This note follows a minibinder of 85 residues as substitutions are tried on its surface against precorrin-2 C20-methyltransferase from Actinomycetes, an enzyme of the cobalamin (vitamin B12) pathway. Every structure and every change in binding described here is a computed prediction; nothing has been measured.

Target sequence: MNRRGTLFGVGLGPGDPELVTVKAARVIREADVVAYHSARHGRSIARGIAERYLRPGQIEEHLVYPVTTETTDHPGGYAGALEDFYAEATSRIAAHLDAGRDVALLAEGDPLFYSSYMHLHTRLTQRFNAVIVPGVTSVSAASAAIATPLVAGDEVLSVLPGTLGVAELTHRLADADAAVVMKLGRSYPAVREALSLAGRLDDAFYVERASTAGQRVLPAADVDQDSVPYFSLALLPGGRCRESRAGGVAVVGLGPGQADWMTPECRRELAAATDLVGYGRYLDRVPVREGQRRHPSDNTDEQARARLACALAEQGRAVAVVSSGDPGCSRWPPRCSRRPSNGRVCRSG
Starting binder sequence: MRIRFKADEETIEKVLKRLGLEDEVVQEDPLESAYEFEIEEGKLMDIIFDPEGVDININRGFKSREEAEEFAEKLKEVIEEVEEE

Modelled complex:
């Protein structure tokens, strides 16, 4: 008989009320019901951000998460208590929708990006239509805070939780064009170590509490690991978004046999290189990286490889000459003056 | 400054109430049991719960490490008082 209401998943952005979108502000004001959740201690951060956009007389649904200590008697533990909470919250919101009331369910940041809204969304959309209003993510706010593009051209941005552990983080950070590592806090020592092992620490930024009065920006290497809040990010802009190093040639030894025991410096040089030069079989041991050019040759062409590397470096390219020798990195002189047939002297630095 | 206590979430909630901080949450991730409180304007504290206890990070906004250490000792004292009740 009566139409059902519409569920709106409304992104509020990263904290600054001025980063609430025009559409979010309108949807919040026009809703019959404004729903938001918080921890048991009562205050909702989402409601605080949205407060200036509320209309008098709206119904407010305050959805309070269960406390972990009160779940010891629950058959499913805290996970079971959370499931009961989502079922109850779903029921309360569904009742409004069944009565024909539109519901704005508030989410910090964006509703579908690491948001607890997702748990209600999946249950409610089984019965109801939902409209998502996107919000500015903490990633966007942090990029703005460092005033540096994160990605350009064909570069790929990886978004990683800080809880992955040193080995997994190192692998992903070594192979990434650009990365954002979220949920730091007690994980930051592992994240910092992974950035160092991947050879990327000096290129990374740290941002805490982006868009708020508490915002702070530092080079990742300068961060006091004992004072890192949970609500912070590490940002690694892509190679095209960082200052170019002067054109040059690094020689990178992959180490003996099938074991690839590269130094952090070598990993950094391979990650930073725009061009790889080497014997094809040695290049095959290096993971393919988007935007990086490969110049394979046979094993007898050492002089030709050296000439190509120098020519590329003179064009401003960051060249890595890959060898099988001892693990380690070295750099050639800035100039390539030792070509005897022309007698030409390479320029210094 | 990061500190580890064995106290459970109920104890910490009582501690926060006693300190007048129970409504001073400024950021939260309930799925990861992570919360940030404003102790005073500009002074921040993160609390992360797990089954074995609680990690508390007393963030910047304190004038000195000594001031932060004094707050940490007060926090420990209040936790002990609540646990003895």

In the starting model the binder meets the target through helix 1, its five strands and the loops between them. On helix 1, E9 lies against the target's V67, T68 and T69 and hydrogen-bonds to the backbone of T68, while E13 forms a salt bridge with the target's R40. On strand 2, E28 hydrogen-bonds to the backbone of A39, and D29 pairs with K183 and hydrogen-bonds to Y230. L31, in the loop that follows, rests against S116 and H119. Strands 3 to 5 face a target surface rich in arginine: E36 pairs with R209, and D50 and D55 pair with R186. R60 answers the target's E208. Around these charges, Q27, A34 and I48 cover the aromatic rings of Y230 and F231. Each round below alters the best design so far, called the parent.

Round 1 makes two substitutions, E9→D on helix 1 and N59→F on strand 5. E9 has the contacts described above; N59 only grazes the target's R209, S227 and P229. The variant ranks higher than its parent and replaces it. D9 keeps its hydrogen bond to the T68 backbone but no longer reaches T69, while F59 now lies against S227 and P229. The likely gain is the nonpolar surface that phenylalanine offers to the proline, though the two changes are not separated.

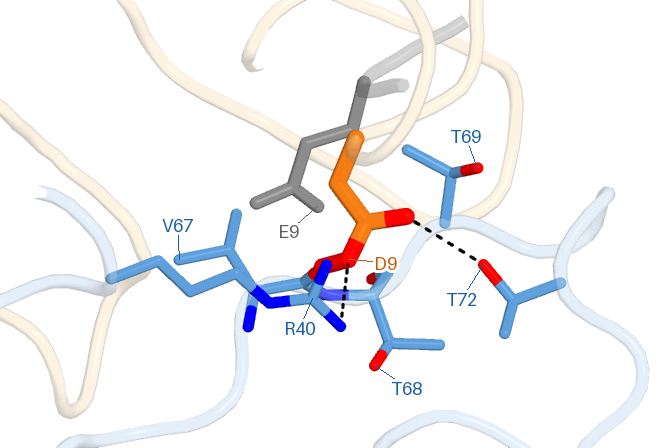
Close-up of E9→D beside the target's R40, V67, T68, T69 and T72, with the old side chain gray, the new one orange and the target blue. In every panel, a dashed line is a polar contact in that particular model; some don't hold up in repeat predictions, and the text doesn't count them.

Round 2 takes up the loop before strand 2 with E22→S and D23→Q. E22 sits at the edge of the target's H41, and the backbone of D23 hydrogen-bonds to R43. Predicted binding is reduced, and the parent stays. The model does not place either new residue reliably, so no new contacts can be read. One plausible cause is the loss of two negative charges close to the basic R43.

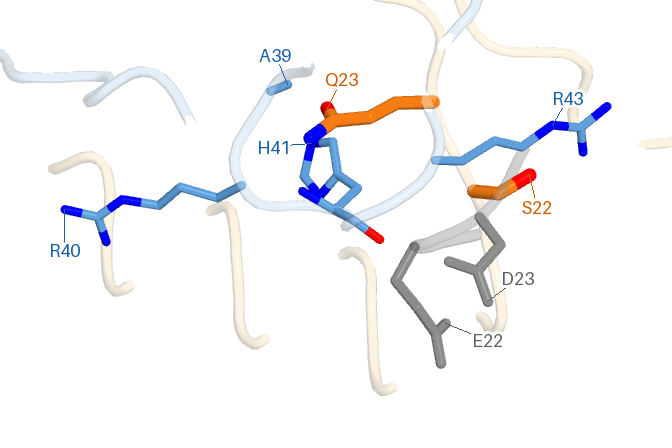
Close-up of E22→S and D23→Q, laid onto the earlier design's pose, near the target's A39, R40, H41 and R43.

Round 3 returns to the positions of round 1 with D9→E and F59→E. In the parent, D9 touches V67 and T68, and F59 covers S227 and P229. The variant ranks lower and is set aside. E9 adds a hydrogen bond to T68 itself, and E59 forms a salt bridge with R209 while still touching P229. Even with these polar gains the sum is worse, perhaps because glutamate cannot replace the aromatic surface of F59.

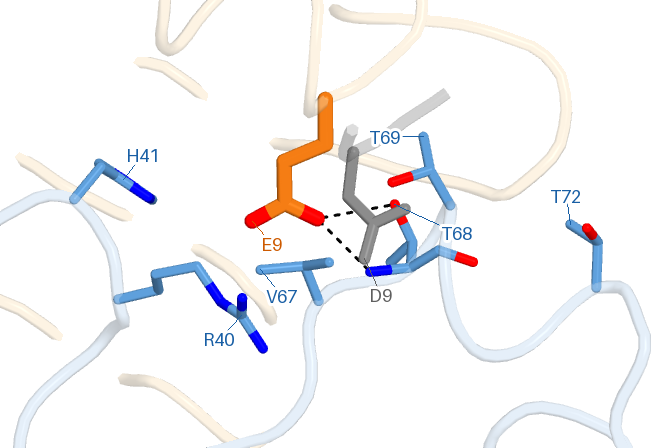
Close-up of D9→E beside the target's R40, H41, V67, T68, T69 and T72.

Round 4 combines four substitutions: Q27→D, P30→G, D46→R and P51→G. Q27 rests on F231, P30 on H37 and Y65, and D46 hydrogen-bonds to the backbone of Y230; P51 merely approaches T69. The modelled interaction gets much weaker, and the parent is kept. None of the four new residues has a trustworthy position. Among several possible causes, D46→R puts a positive charge into a region where the target already presents R186 and R209.

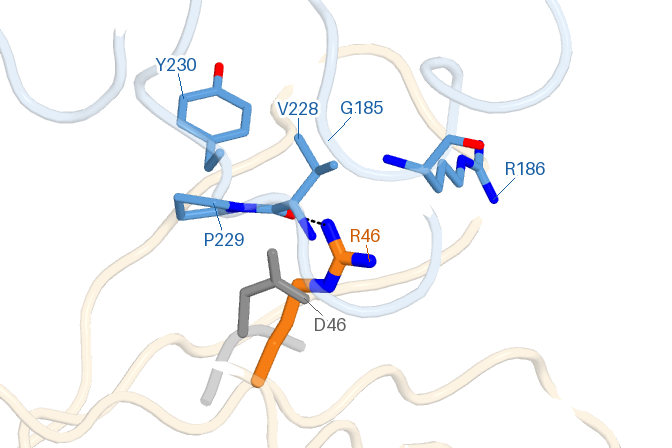
Close-up of D46→R with the target's G185, R186, V228, P229 and Y230.

Round 5 pairs F37→L on strand 3 with P51→S in a loop. F37 has no lasting contact with the target, and P51 only approaches T69. The variant ranks worse, so the parent is unchanged. Neither new residue finds a stable contact. The differences appear at neighbors instead: E24 loses its salt bridge with R43, and E36 moves off F231. The contacts do not show how the substitutions cause this.

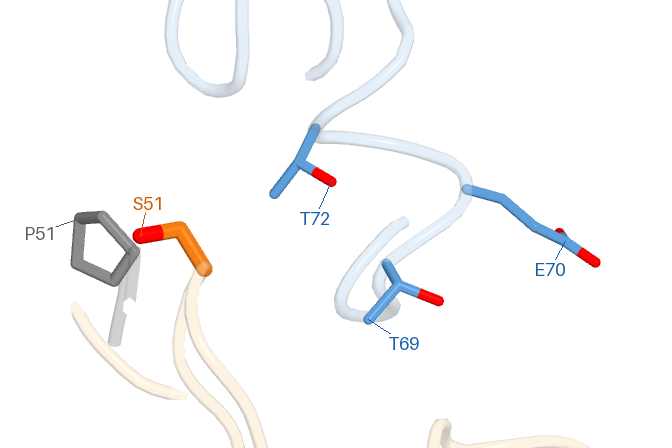
Close-up of P51→S near the target's T69, E70 and T72.

Round 6 tries D9→E again, this time with L31→E. D9 touches V67 and T68 and hydrogen-bonds to the T68 backbone; L31 rests against H119. Predicted binding is improved, and this variant becomes the parent. E9 holds the same surface and adds a hydrogen bond to the side chain of T68. E31 stays against H119 and hydrogen-bonds to both H119 and Y86. A polar, charged side chain probably suits these two partners better than leucine does, but the share of each substitution is unknown.

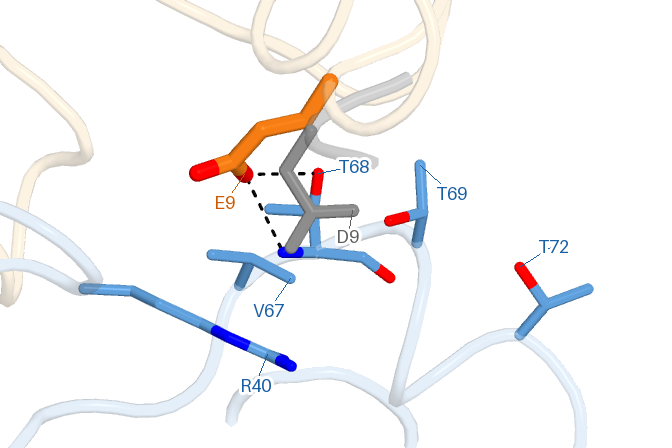
Close-up of D9→E with the target's R40, V67, T68, T69 and T72.

Round 7 replaces two acidic residues, E36→L on strand 3 and D55→Y on strand 5. E36 pairs with R209 and touches F231; D55 pairs with R186. The variant ranks far lower, leaving the parent in place. L36 lies against R209, P229 and F231, and E38 takes up a salt bridge with R209, but Y55 scarcely meets R186. The added nonpolar contact apparently does not repay the loss of negative charge facing the arginines.

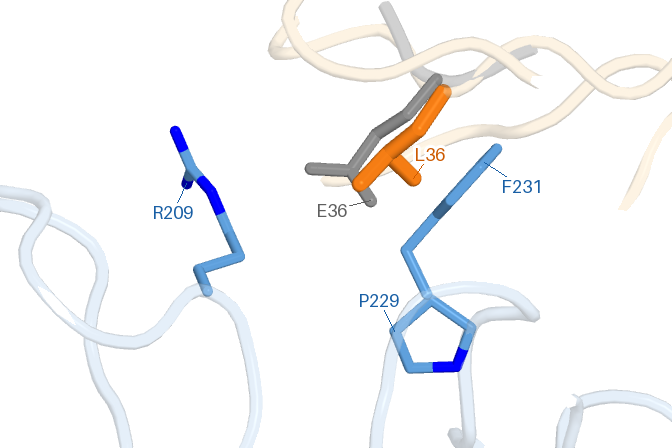
Close-up of E36→L with the target's R209, P229 and F231.

Round 8 substitutes E28→K on strand 2 and Y35→R on strand 3. E28 rests on S38 and I45 and hydrogen-bonds to the A39 backbone, although it also lies near the like-charged E108. Y35 sits against A39. The result is a much weaker modelled interaction, and the parent remains. K28 turns to Y65, and R35 keeps no lasting contact. Lysine might have been expected to favor E108, yet no such pairing appears; the loss of the contacts around A39 is the likelier explanation.

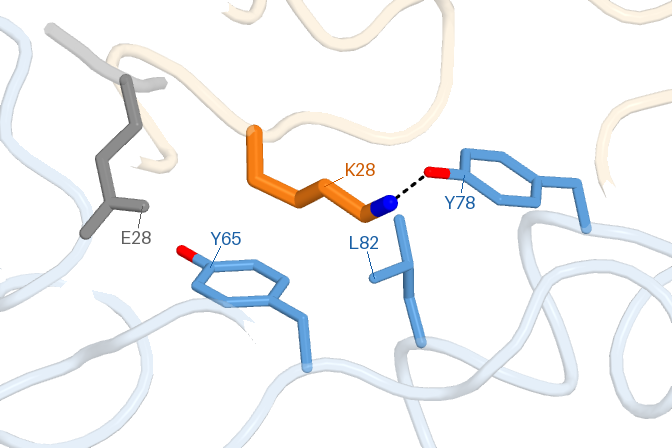
Close-up of E28→K, with the old binder laid onto the new pose, beside the target's Y65, Y78 and L82.

Round 9 brings E31→S and R60→Y. E31 hydrogen-bonds to Y86 and H119. R60 forms a salt bridge with E208, lies along R216 and hydrogen-bonds to S227. Predicted binding is greatly reduced, and the parent holds. S31 is left with only marginal contacts, and Y60 keeps R216 but not E208 or S227. Tyrosine carries no charge to pair with E208, which probably accounts for part of the drop.

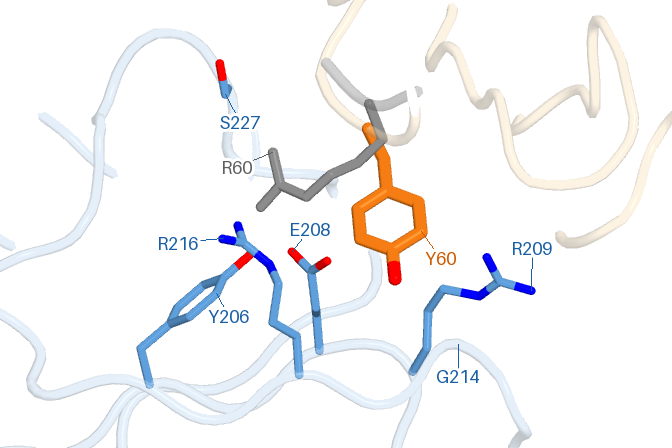
Close-up of R60→Y with the target's Y206, E208, R209, G214, R216 and S227.

Round 10 changes strand 2 with Q27→L and D29→E. Q27 lies on F231; D29 pairs with K183, hydrogen-bonds to Y230 and touches both Y230 and F231. The variant ranks far worse than the parent, which stays. L27 still covers F231, but E29 retains only F231, and the neighboring E28 loses its hydrogen bond to the A39 backbone. The longer glutamate, despite having the same charge, seems to fit less well at position 29.

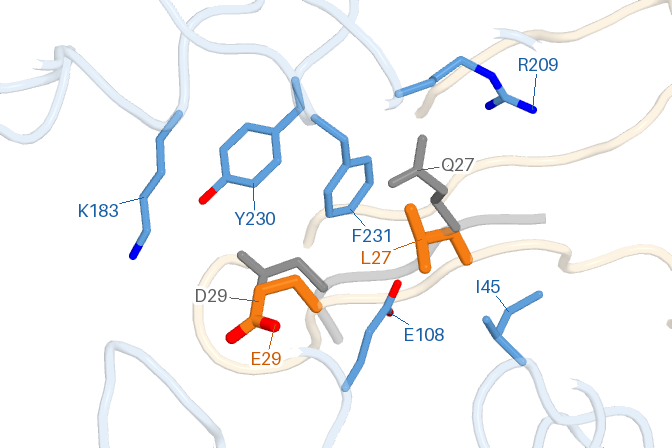
Close-up of Q27→L and D29→E among the target's I45, E108, K183, R209, Y230 and F231.

Round 11 consists of R2→N on strand 1 and A34→S on strand 3. R2 lies along R186 and hydrogen-bonds to the V228 backbone; A34 touches Y230. The variant ranks lower, and the parent is retained. S34 keeps its contact with Y230, whereas N2 only skims R186 and D226. Asparagine is probably too short to make the contacts of arginine here, although salt bridges from E13 and D29 disappear as well.

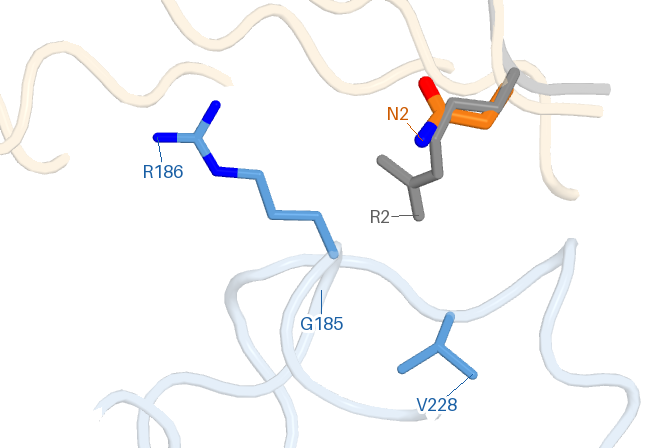
Close-up of R2→N with the target's G185, R186 and V228.

Round 12 joins four substitutions: V25→I, Q27→N, E28→D and F37→Y. V25 grazes G42, R43 and I45, Q27 rests on F231, E28 has the contacts given in round 8, and F37 has no lasting contact. The modelled interaction gets stronger, and the variant becomes the parent. I25 now rests firmly on G42, R43 and I45. N27 keeps F231, D28 hydrogen-bonds to H37, and Y37 hydrogen-bonds to H41 and its backbone. Larger nonpolar surface at 25 and a new polar group at 37 may both help, but the four are not tested apart.

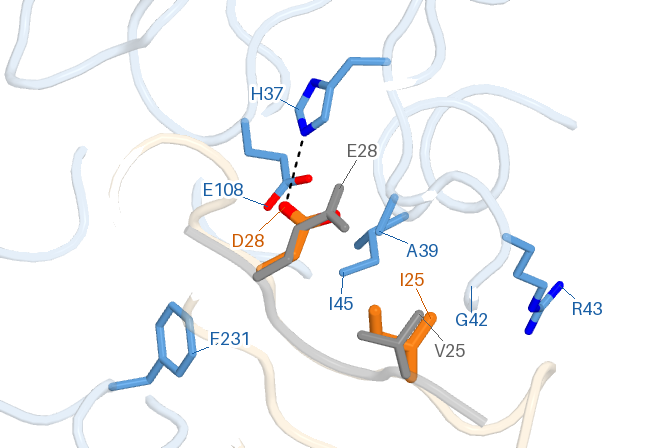
Close-up of V25→I and E28→D with the target's H37, A39, G42, R43, I45, E108 and F231.

Round 13 substitutes E13→D on helix 1 and E36→R on strand 3. E13 touches R40 and H41 and pairs with R40; E36 lies against F231. Predicted binding falls sharply, and the parent is not replaced. Neither new side chain is placed with confidence. An arginine at 36 would bring positive charge toward the target's R209, a likely source of repulsion.

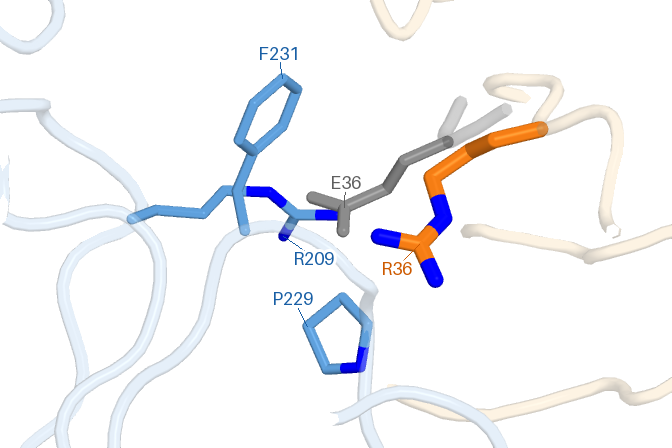
Close-up of E36→R with the target's R209, P229 and F231.

Round 14 has four substitutions: E38→Q, I48→L, F49→I and D55→G. E38 pairs with R209, D55 with R186; I48 rests on Y230, and F49 skirts H41 and T68. The variant ranks far lower, so the parent stands. L48 covers Y230 and also R186, I49 still skirts T68, and Q38 and G55 have no lasting contacts. The loss of two negative charges opposite arginines is the most probable reason.

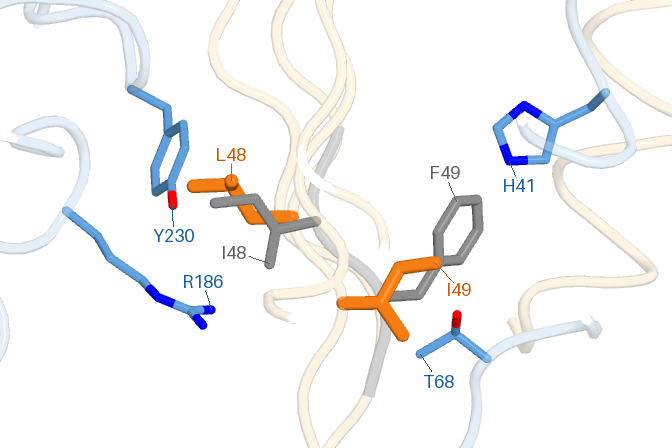
Close-up of I48→L and F49→I with the target's H41, T68, R186 and Y230.

Round 15 pairs S33→G on strand 3 with I58→L on strand 5. S33 approaches T68 and Y78 without settling on them, and I58 has no lasting contact. The variant ranks better and becomes the parent. Neither new residue touches the target steadily, and the backbone of P30 even loses a hydrogen bond to Y78. The contacts therefore do not explain the gain.

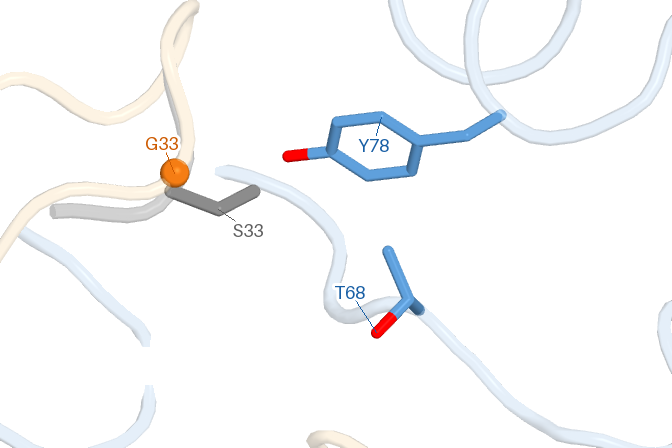
Close-up of S33→G near the target's T68 and Y78.

Round 16 alters strand 5 with N57→R and F59→A. N57 brushes D226, S227 and V228, while F59 covers S227 and P229. The variant ranks worse, and the parent is kept. R57 hydrogen-bonds to the backbone of Q225, D226 and V228, but A59 touches only P229. The small alanine probably gives up too much of the surface that phenylalanine covers.

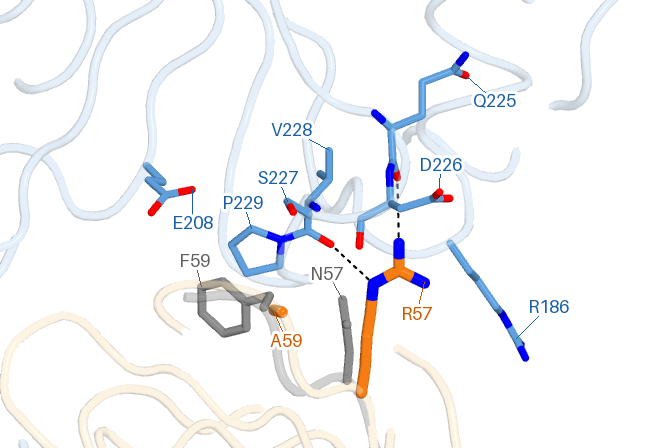
Close-up of N57→R and F59→A with the target's R186, E208, Q225, D226, S227, V228 and P229.

The best design is therefore the one from round 15. It differs from the start by V25→I, Q27→N, E28→D, L31→E, S33→G, F37→Y, I58→L and N59→F, with E9 back in its original form, and it ranks far higher than the start.

Final binder sequence: MRIRFKADEETIEKVLKRLGLEDEIVNDDPEEGAYEYEIEEGKLMDIIFDPEGVDINLFRGFKSREEAEEFAEKLKEVIEEVEEE

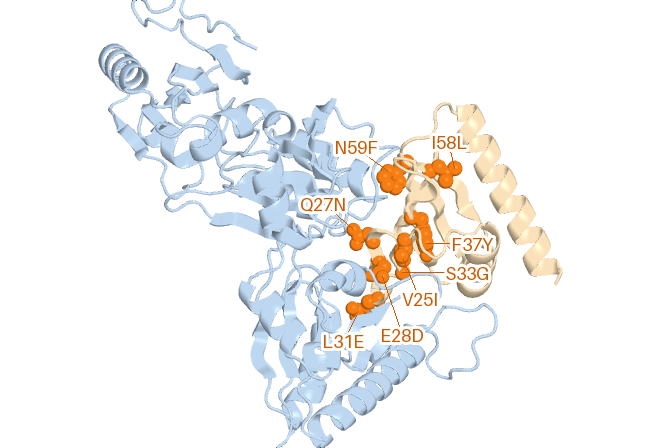
The whole final complex, with the target pale blue, the binder pale orange and the side chains that differ from the start shown as orange spheres.

The predictions favor a binder that sets acidic side chains against this target's arginines: E13 at R40, E38 at R209 and D55 at R186. Each variant that removes one of these ranks far lower, though always alongside other changes. E36 belongs to the same acidic face, and neither leucine nor arginine serves there in the combinations tried. The target's E208 calls for the opposite charge, supplied by R60.

Between the charges, position 59 favors a broad aromatic side chain over S227 and P229; glutamate and alanine both accompany lower ranks. Position 29 favors aspartate beside Y230. Near H37, H41 and H119, polar side chains do well: D28, Y37 and E31 all hydrogen-bond there, and I25 adds nonpolar cover on G42 and I45. At position 9, glutamate reaches T68 more fully than aspartate, but both occur in variants that rank higher, so that preference is tentative.

What to avoid, on these predictions, is positive charge near R186 and R209, the loss of acidic residues that face arginines, and small side chains where F59 lies. The benefit of G33 and L58 remains unexplained, and most lessons here rest on substitutions made together, so testing them singly would be the natural check.